Interviewer: The target is the SOS response protein UmuD, with this sequence: MSACVLGRAGPGRALRIPLFLERVSAGFPSPAADYVEQTLDLNELCIRRPAATFFVRVSGDSMAGAGIQPEDVLVVDRSLKARHGDIVIASIHGEMVVKALELRPRARLVPRNPNYAPIEITEDSGFEVFGVVTGVVRQLARSS

The starting minibinder is: SDEEELLERIDYAFRFFREILEVYMEKRGFSEEEKEREREKLRRKRRAAREGLELPILEIKDDGSIGVTLARVRR

Predicted structure:
Amino acid sequence: MSACVLGRAGPGRALRIPLFLERVSAGFPSPAADYVEQTLDLNELCIRRPAATFFVRVSGDSMAGAGIQPEDVLVVDRSLKARHGDIVIASIHGEMVVKALELRPRARLVPRNPNYAPIEITEDSGFEVFGVVTGVVRQLARSS
Amino acid sequence: SDEEELLERIDYAFRFFREILEVYMEKRGFSEEEKEREREKLRRKRRAAREGLELPILEIKDDGSIGVTLARVRR
Repeated sequence: MSACVLGRAGPGRALRIPLFLERVSAGFPSPAADYVEQTLDLNELCIRRPAATFFVRVSGDSMAGAGIQPEDVLVVDRSLKARHGDIVIASIHGEMVVKALELRPRARLVPRNPNYAPIEITEDSGFEVFGVVTGVVRQLARSS
Repeated sequence: SDEEELLERIDYAFRFFREILEVYMEKRGFSEEEKEREREKLRRKRRAAREGLELPILEIKDDGSIGVTLARVRR
């Protein structure tokens, strides 16, 4: 059982946003049945995220091996310090990219697709991280 | 209210996208004229996003360039 905690004892902040998603029961396979949402822990959905979350859509497939497909929307948290293995939004050589950051044995931006080459990070690269990818959203429902 | 919260999130996202845009334009060597055109495009998107209560999404294209689109976010 989970609950969304909206008020806190103490200071005068009041945040009264109960966010509940309708639970979707698993159905029988049928030609038109699509399931968009399942029972979720709504406390996790109602947790106030840092004001540093933003959304990025990618058009390439260099991260396909990480489960990121073209046109996916990435949930990006700019408050996180990027670590070895994180997928980051970064600039390098004047281009904006989405790649895995590898710091060992040396600093590189690494695609998760064997058809693409790693990008070495050097003093001349103009490298800057803008955020760490924490989630991937892909629309599963069909609508018109 | 939910509307005020969404507007704050929209504004925050656009401030950050402005930071990204400025870094991008500087590293790509945009002229001041080109930079101002891009800034105006972003300002127009922000106005539209606020009017429509839509969150901006940063687009990162295959060639490493960027853009912004708007999407309705269900709560």

Designer: All structures and effects here come from comparing computed predictions, not from measurements.

Interviewer: What does F17G do in the binder's first helix?

Designer: Predicted binding is greatly reduced. F17 rests against target F54, and with glycine there the binder has no reliable placement. Losing the ring and loosening the helix could both contribute. The starting design remains the template, the best so far on which each step builds.

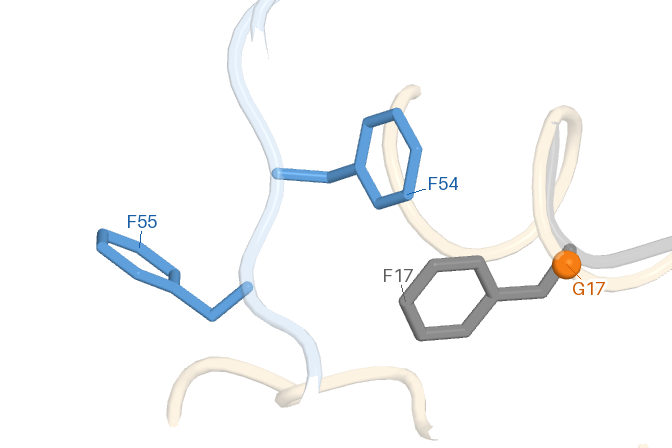
F17G overlaid on the earlier pose near target F54 and F55, with the old side chain gray, the new orange and target residues blue. Dashes in these pictures mark polar contacts in a single prediction; only those that persist from model to model count as bonds in the text.

Interviewer: And V23L+L55F, in that helix and the first strand?

Designer: The pair is predicted to bind more weakly, so it is dropped. The binder shifts, and L23 reaches target E128 as well as F130, while binder residue 55 leaves target F55 for G7. Neither swap can be blamed alone.

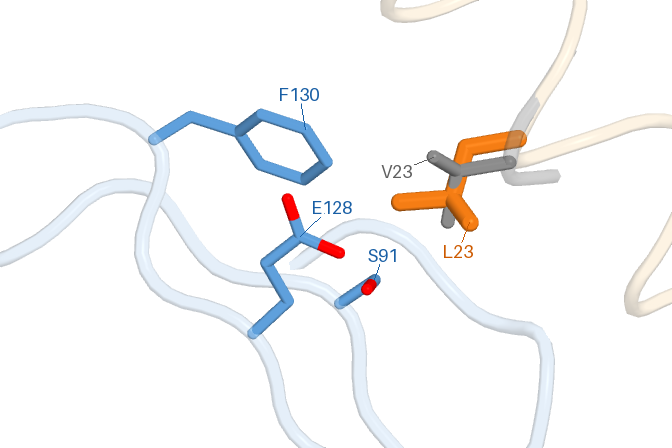
V23L with target S91, E128 and F130.

Interviewer: How does I20E fare in the first helix?

Designer: It is predicted to be strongly deleterious. I20 lies against target M96 and F130, and the variant finds no convincing position. Burying a charge against those nonpolar side chains is probably too costly.

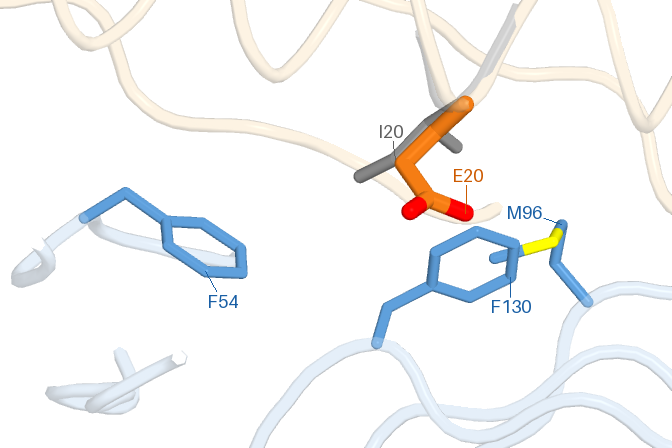
I20E overlaid on the earlier pose, with target F54, M96 and F130.

Interviewer: What about K27R+I60T?

Designer: That is far inferior by the score, and no dependable complex emerges. In the template, helix residue K27 hydrogen-bonds to the backbone of target G126. Strand residue I60 pairs its backbone with target R57 and S59 and nestles against V56, I89 and M96. Smaller, polar threonine may suit that greasy patch poorly, but this step doesn't separate the swaps.

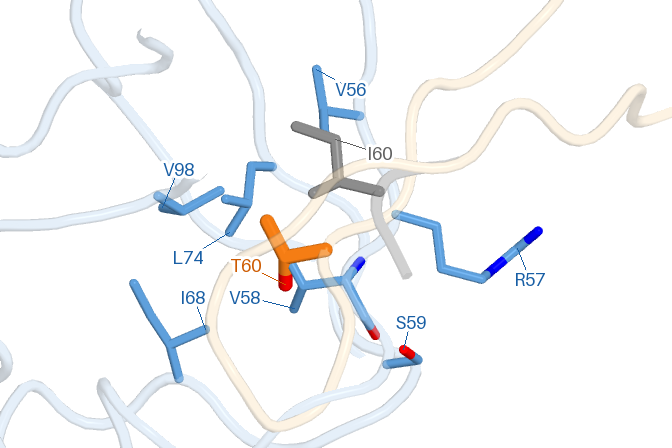
I60T overlaid on the earlier pose, with target residues including V56, R57, V58 and S59.

Interviewer: What happens with I66T, in the second strand?

Designer: Predicted binding is reduced. Threonine still touches target M96, and as the binder moves, K27 gains contact with target G94 and I60 adds a hydrogen bond to target S59. Those gains don't explain the decline, though a polar hydroxyl may be a poorer neighbor for methionine.

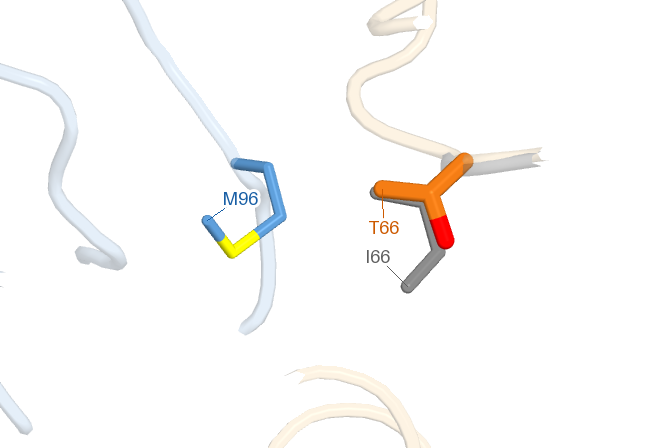
I66T beside target M96.

Interviewer: And I66N at the same position?

Designer: It is predicted to bind far more weakly, with no trustworthy placement. Asparagine is more polar than threonine and lacks the beta branching that favors strands. Both steps suggest that a nonpolar, strand-forming residue suits the spot beside target M96, and I66 stays.

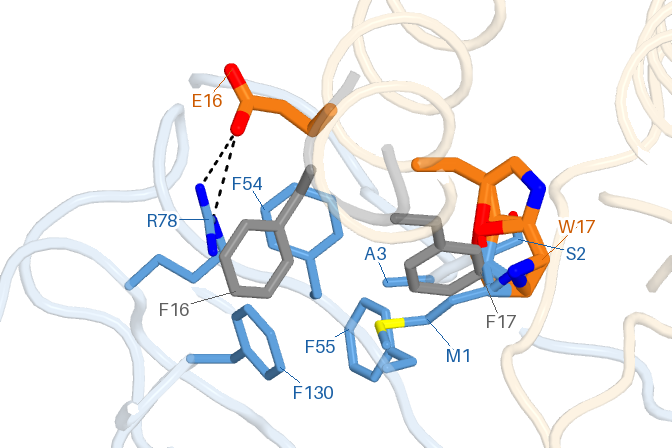
F16E+F17W near target residues including F54, F55, R78 and F130.

Interviewer: Where does F16E+F17W, in the first helix, fit in?

Designer: That step comes between I66T and I66N, on the same template, and its predicted binding is sharply reduced. F16 normally lies against target F54, R78 and F130, with F17 also on F54, but the variant cannot be placed with confidence. Charge at 16 or extra bulk at 17 might disrupt this aromatic cluster. Like I66N, it is set aside.

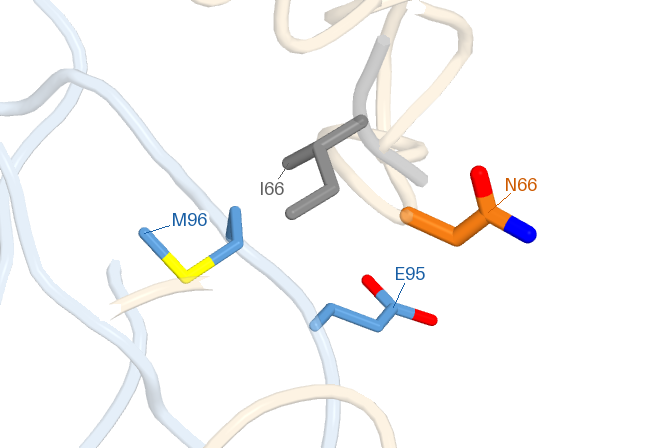
I66N overlaid on the earlier pose, with target E95 and M96.

Interviewer: What does F16Y do by itself?

Designer: Predicted binding is improved, and it becomes the template. Tyrosine keeps the ring's contacts with target F54, R78 and F130 and adds a hydrogen bond to the backbone of F130. The binder shifts, and I60 gains a hydrogen bond to target S59. The benefit plausibly comes from adding a polar anchor without sacrificing packing.

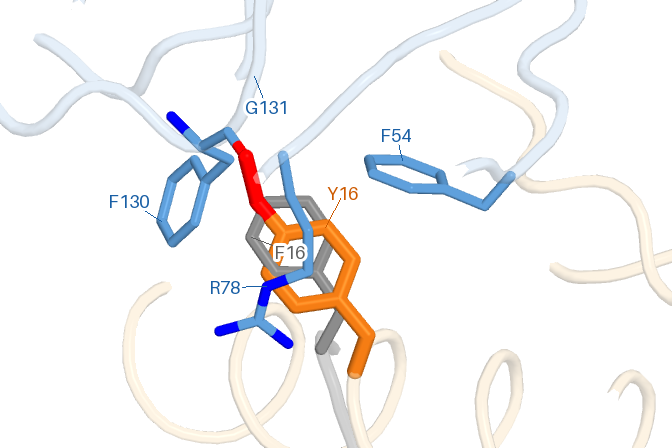
F16Y with target F54, R78, F130 and G131.

Interviewer: Then Y16P?

Designer: The swap is predicted to be deleterious, so Y16 stays. Proline still meets target F54 and R78 but loses both the packing and the hydrogen bond at F130. In the altered pose, binder Y12 also leaves target A52. Proline lacks a backbone NH, so it may distort the helix too.

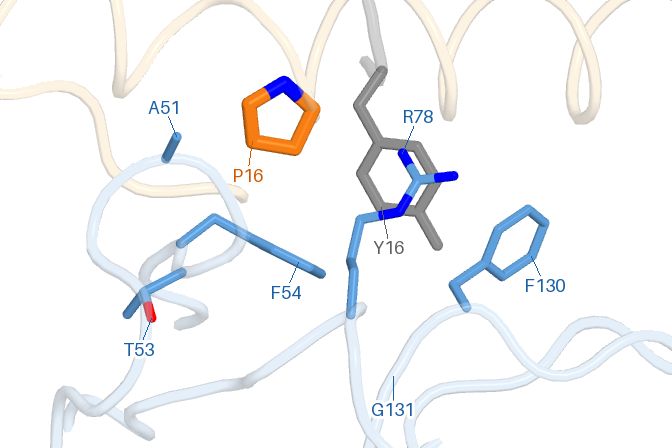
Y16P with target residues including F54, R78 and F130.

Interviewer: How about R28T+K61A, in the first helix and first strand?

Designer: Together they are far inferior by the score. R28 lies against target G94 and hydrogen-bonds to its backbone, whereas threonine hardly reaches it. Binder residue 61 only grazes target S59 either way. The binder resettles, with E59 and T69 engaging target R23, but I60 loses target I89 and T69 loses its bond to target R57. Losing arginine's reach is a plausible cause, though it isn't isolated.

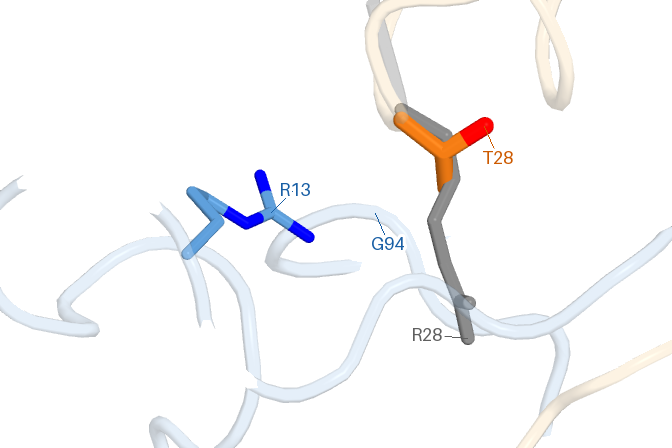
R28T near target R13 and G94, with the old binder overlaid on the new pose.

Interviewer: What about L70V, in the second strand?

Designer: It is predicted to bind more weakly, and L70 is retained. Neither side chain holds a consistent target contact here. Neighboring T69 loses its hydrogen bond to target R57, but the contacts offer no direct explanation.

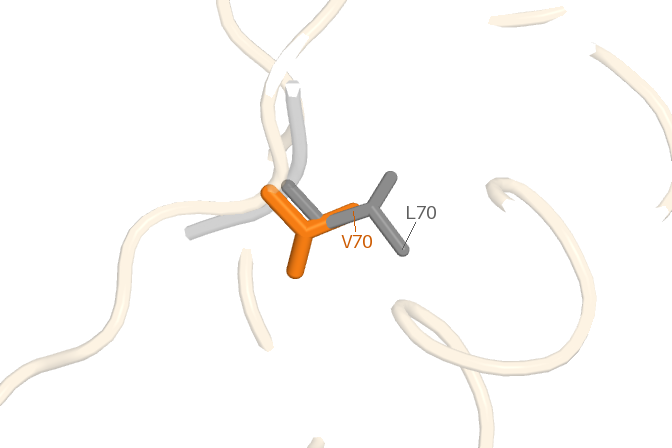
L70V, with no target residue near enough to draw.

Interviewer: And L58F, in the first strand?

Designer: Predicted binding is greatly reduced. The backbone still pairs with target F55 and R57, and the ring touches target F54 as well as V56. However, the binder moves: Y12 loses target A52, E59 stops packing against target R57, and I60 loses a hydrogen bond to target S59. The larger ring seems to fit only at the expense of other contacts.

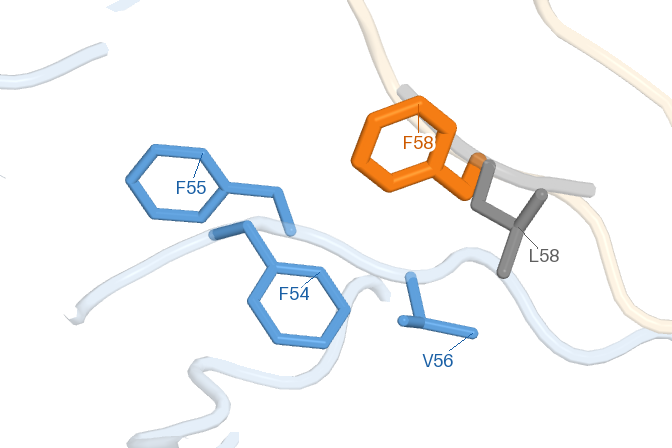
L58F near target F54, F55 and V56, with the old binder overlaid on the new pose.

Interviewer: What does R72K do in the second strand?

Designer: It is predicted to be about neutral. Both residues are positive, and neither engages the target steadily in this pose. The template keeps R72.

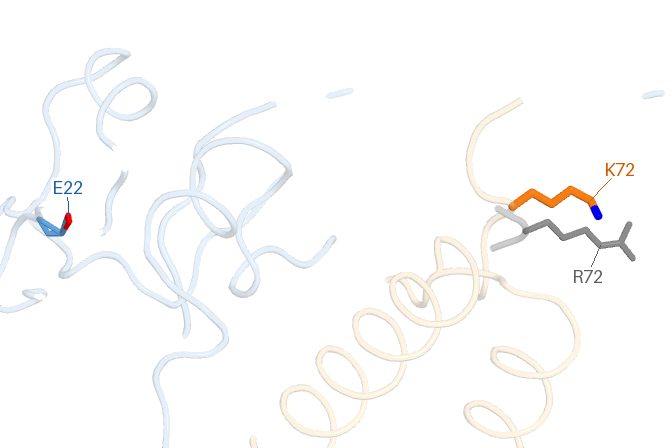
R72K near target E22.

Interviewer: And D62E, in the loop between the strands?

Designer: Predicted binding is essentially unchanged, so D62 stays. The backbone still hydrogen-bonds to target S59, while a hydrogen bond to the backbone of target G60 gives way to packing against it. That appears to be an even trade.

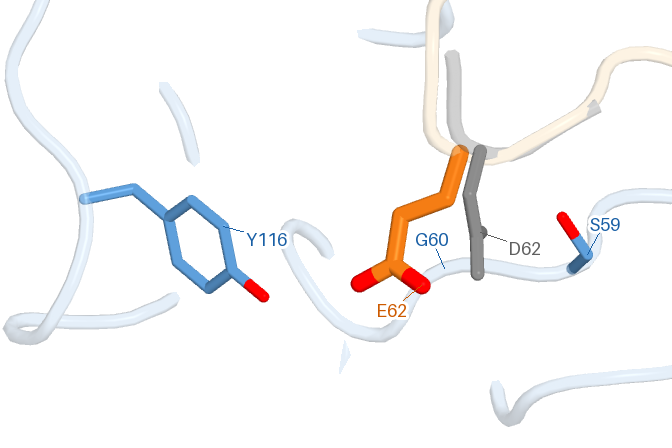
D62E with target S59, G60 and Y116.

Interviewer: How does Y12E fare in the first helix?

Designer: It is superior by the score and becomes the template. Tyrosine touches target A51, A52 and R78 and hydrogen-bonds to R78, while glutamate keeps only A51. The contacts don't account for the gain. Attraction to the positive R78 is possible, although no salt bridge appears at this step.

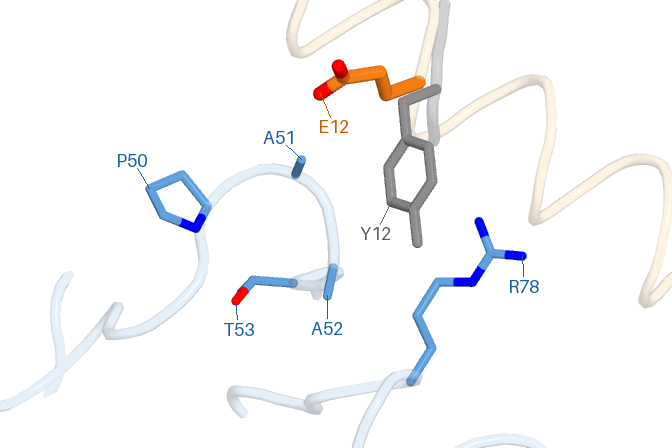
Y12E with target residues including A51, A52 and R78.

Interviewer: What about R9F+E54Y, in the first helix and the loop before the first strand?

Designer: The pair is predicted to bind more tightly and is carried forward. R9 touches only target P50, whereas F9 also reaches target T53 and F55. Binder E54 has no lasting contact, but Y54 settles against target A32 and V36. The pose changes, and T69 loses its bond to target R57. Both rings may help by covering nonpolar surface, but their separate shares are unknown.

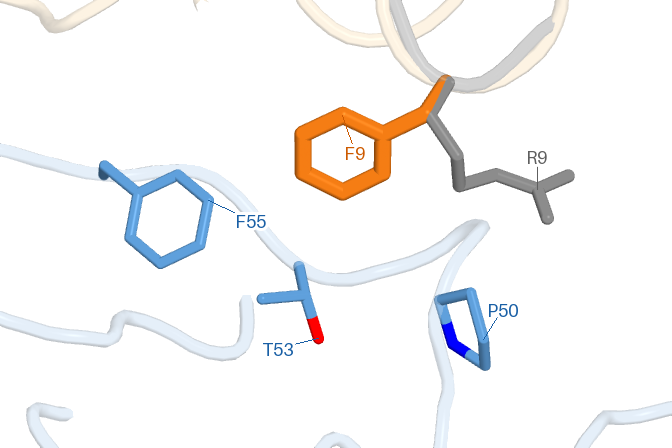
R9F near target P50, T53 and F55, with the old binder overlaid on the new pose.

Interviewer: Which design is best overall?

Designer: The one carrying R9F+Y12E+F16Y+E54Y. It is predicted to bind far more tightly than the start, with a confidently modelled interface. Its sequence is: SDEEELLEFIDEAFRYFREILEVYMEKRGFSEEEKEREREKLRRKRRAAREGLYLPILEIKDDGSIGVTLARVRR

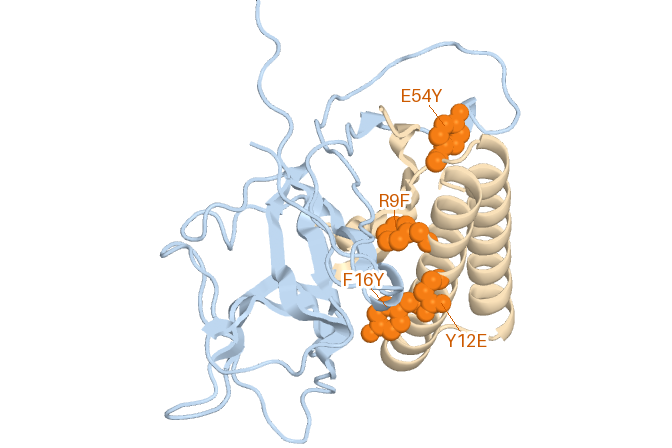
The whole final complex, with the target pale blue, the binder pale orange and side chains that differ from the start as orange spheres.

Interviewer: What does this target want from a binder?

Designer: The predictions favor strand pairing beside a nonpolar helix face. Binder L58 and I60 pair their backbones with target F55, R57 and S59. Aliphatic side chains appear to suit this region, with L58 on target V56, I60 on V56, I89 and M96, and I66 on M96. In the final model, binder L70, R72 and R74 also pair with target E37, Q38 and L40.

On the helix, the predictions favor F17 and I20 against the patch formed by target F54, M96 and F130, with tyrosine at 16 to both pack and hydrogen-bond. Around that core, they favor aromatic residues at binder 9 and 54, taken together, and glutamate at 12, which forms a salt bridge with target R78 in the final model. The long, basic K27 and R28 reach the target backbone at G126 and G94.

They disfavor glycine at 17, proline at 16, a negative charge at 20, polar residues at 66 and a bulky ring at 58. An added contact is no sure gain when the rest of the binder must move to accommodate it.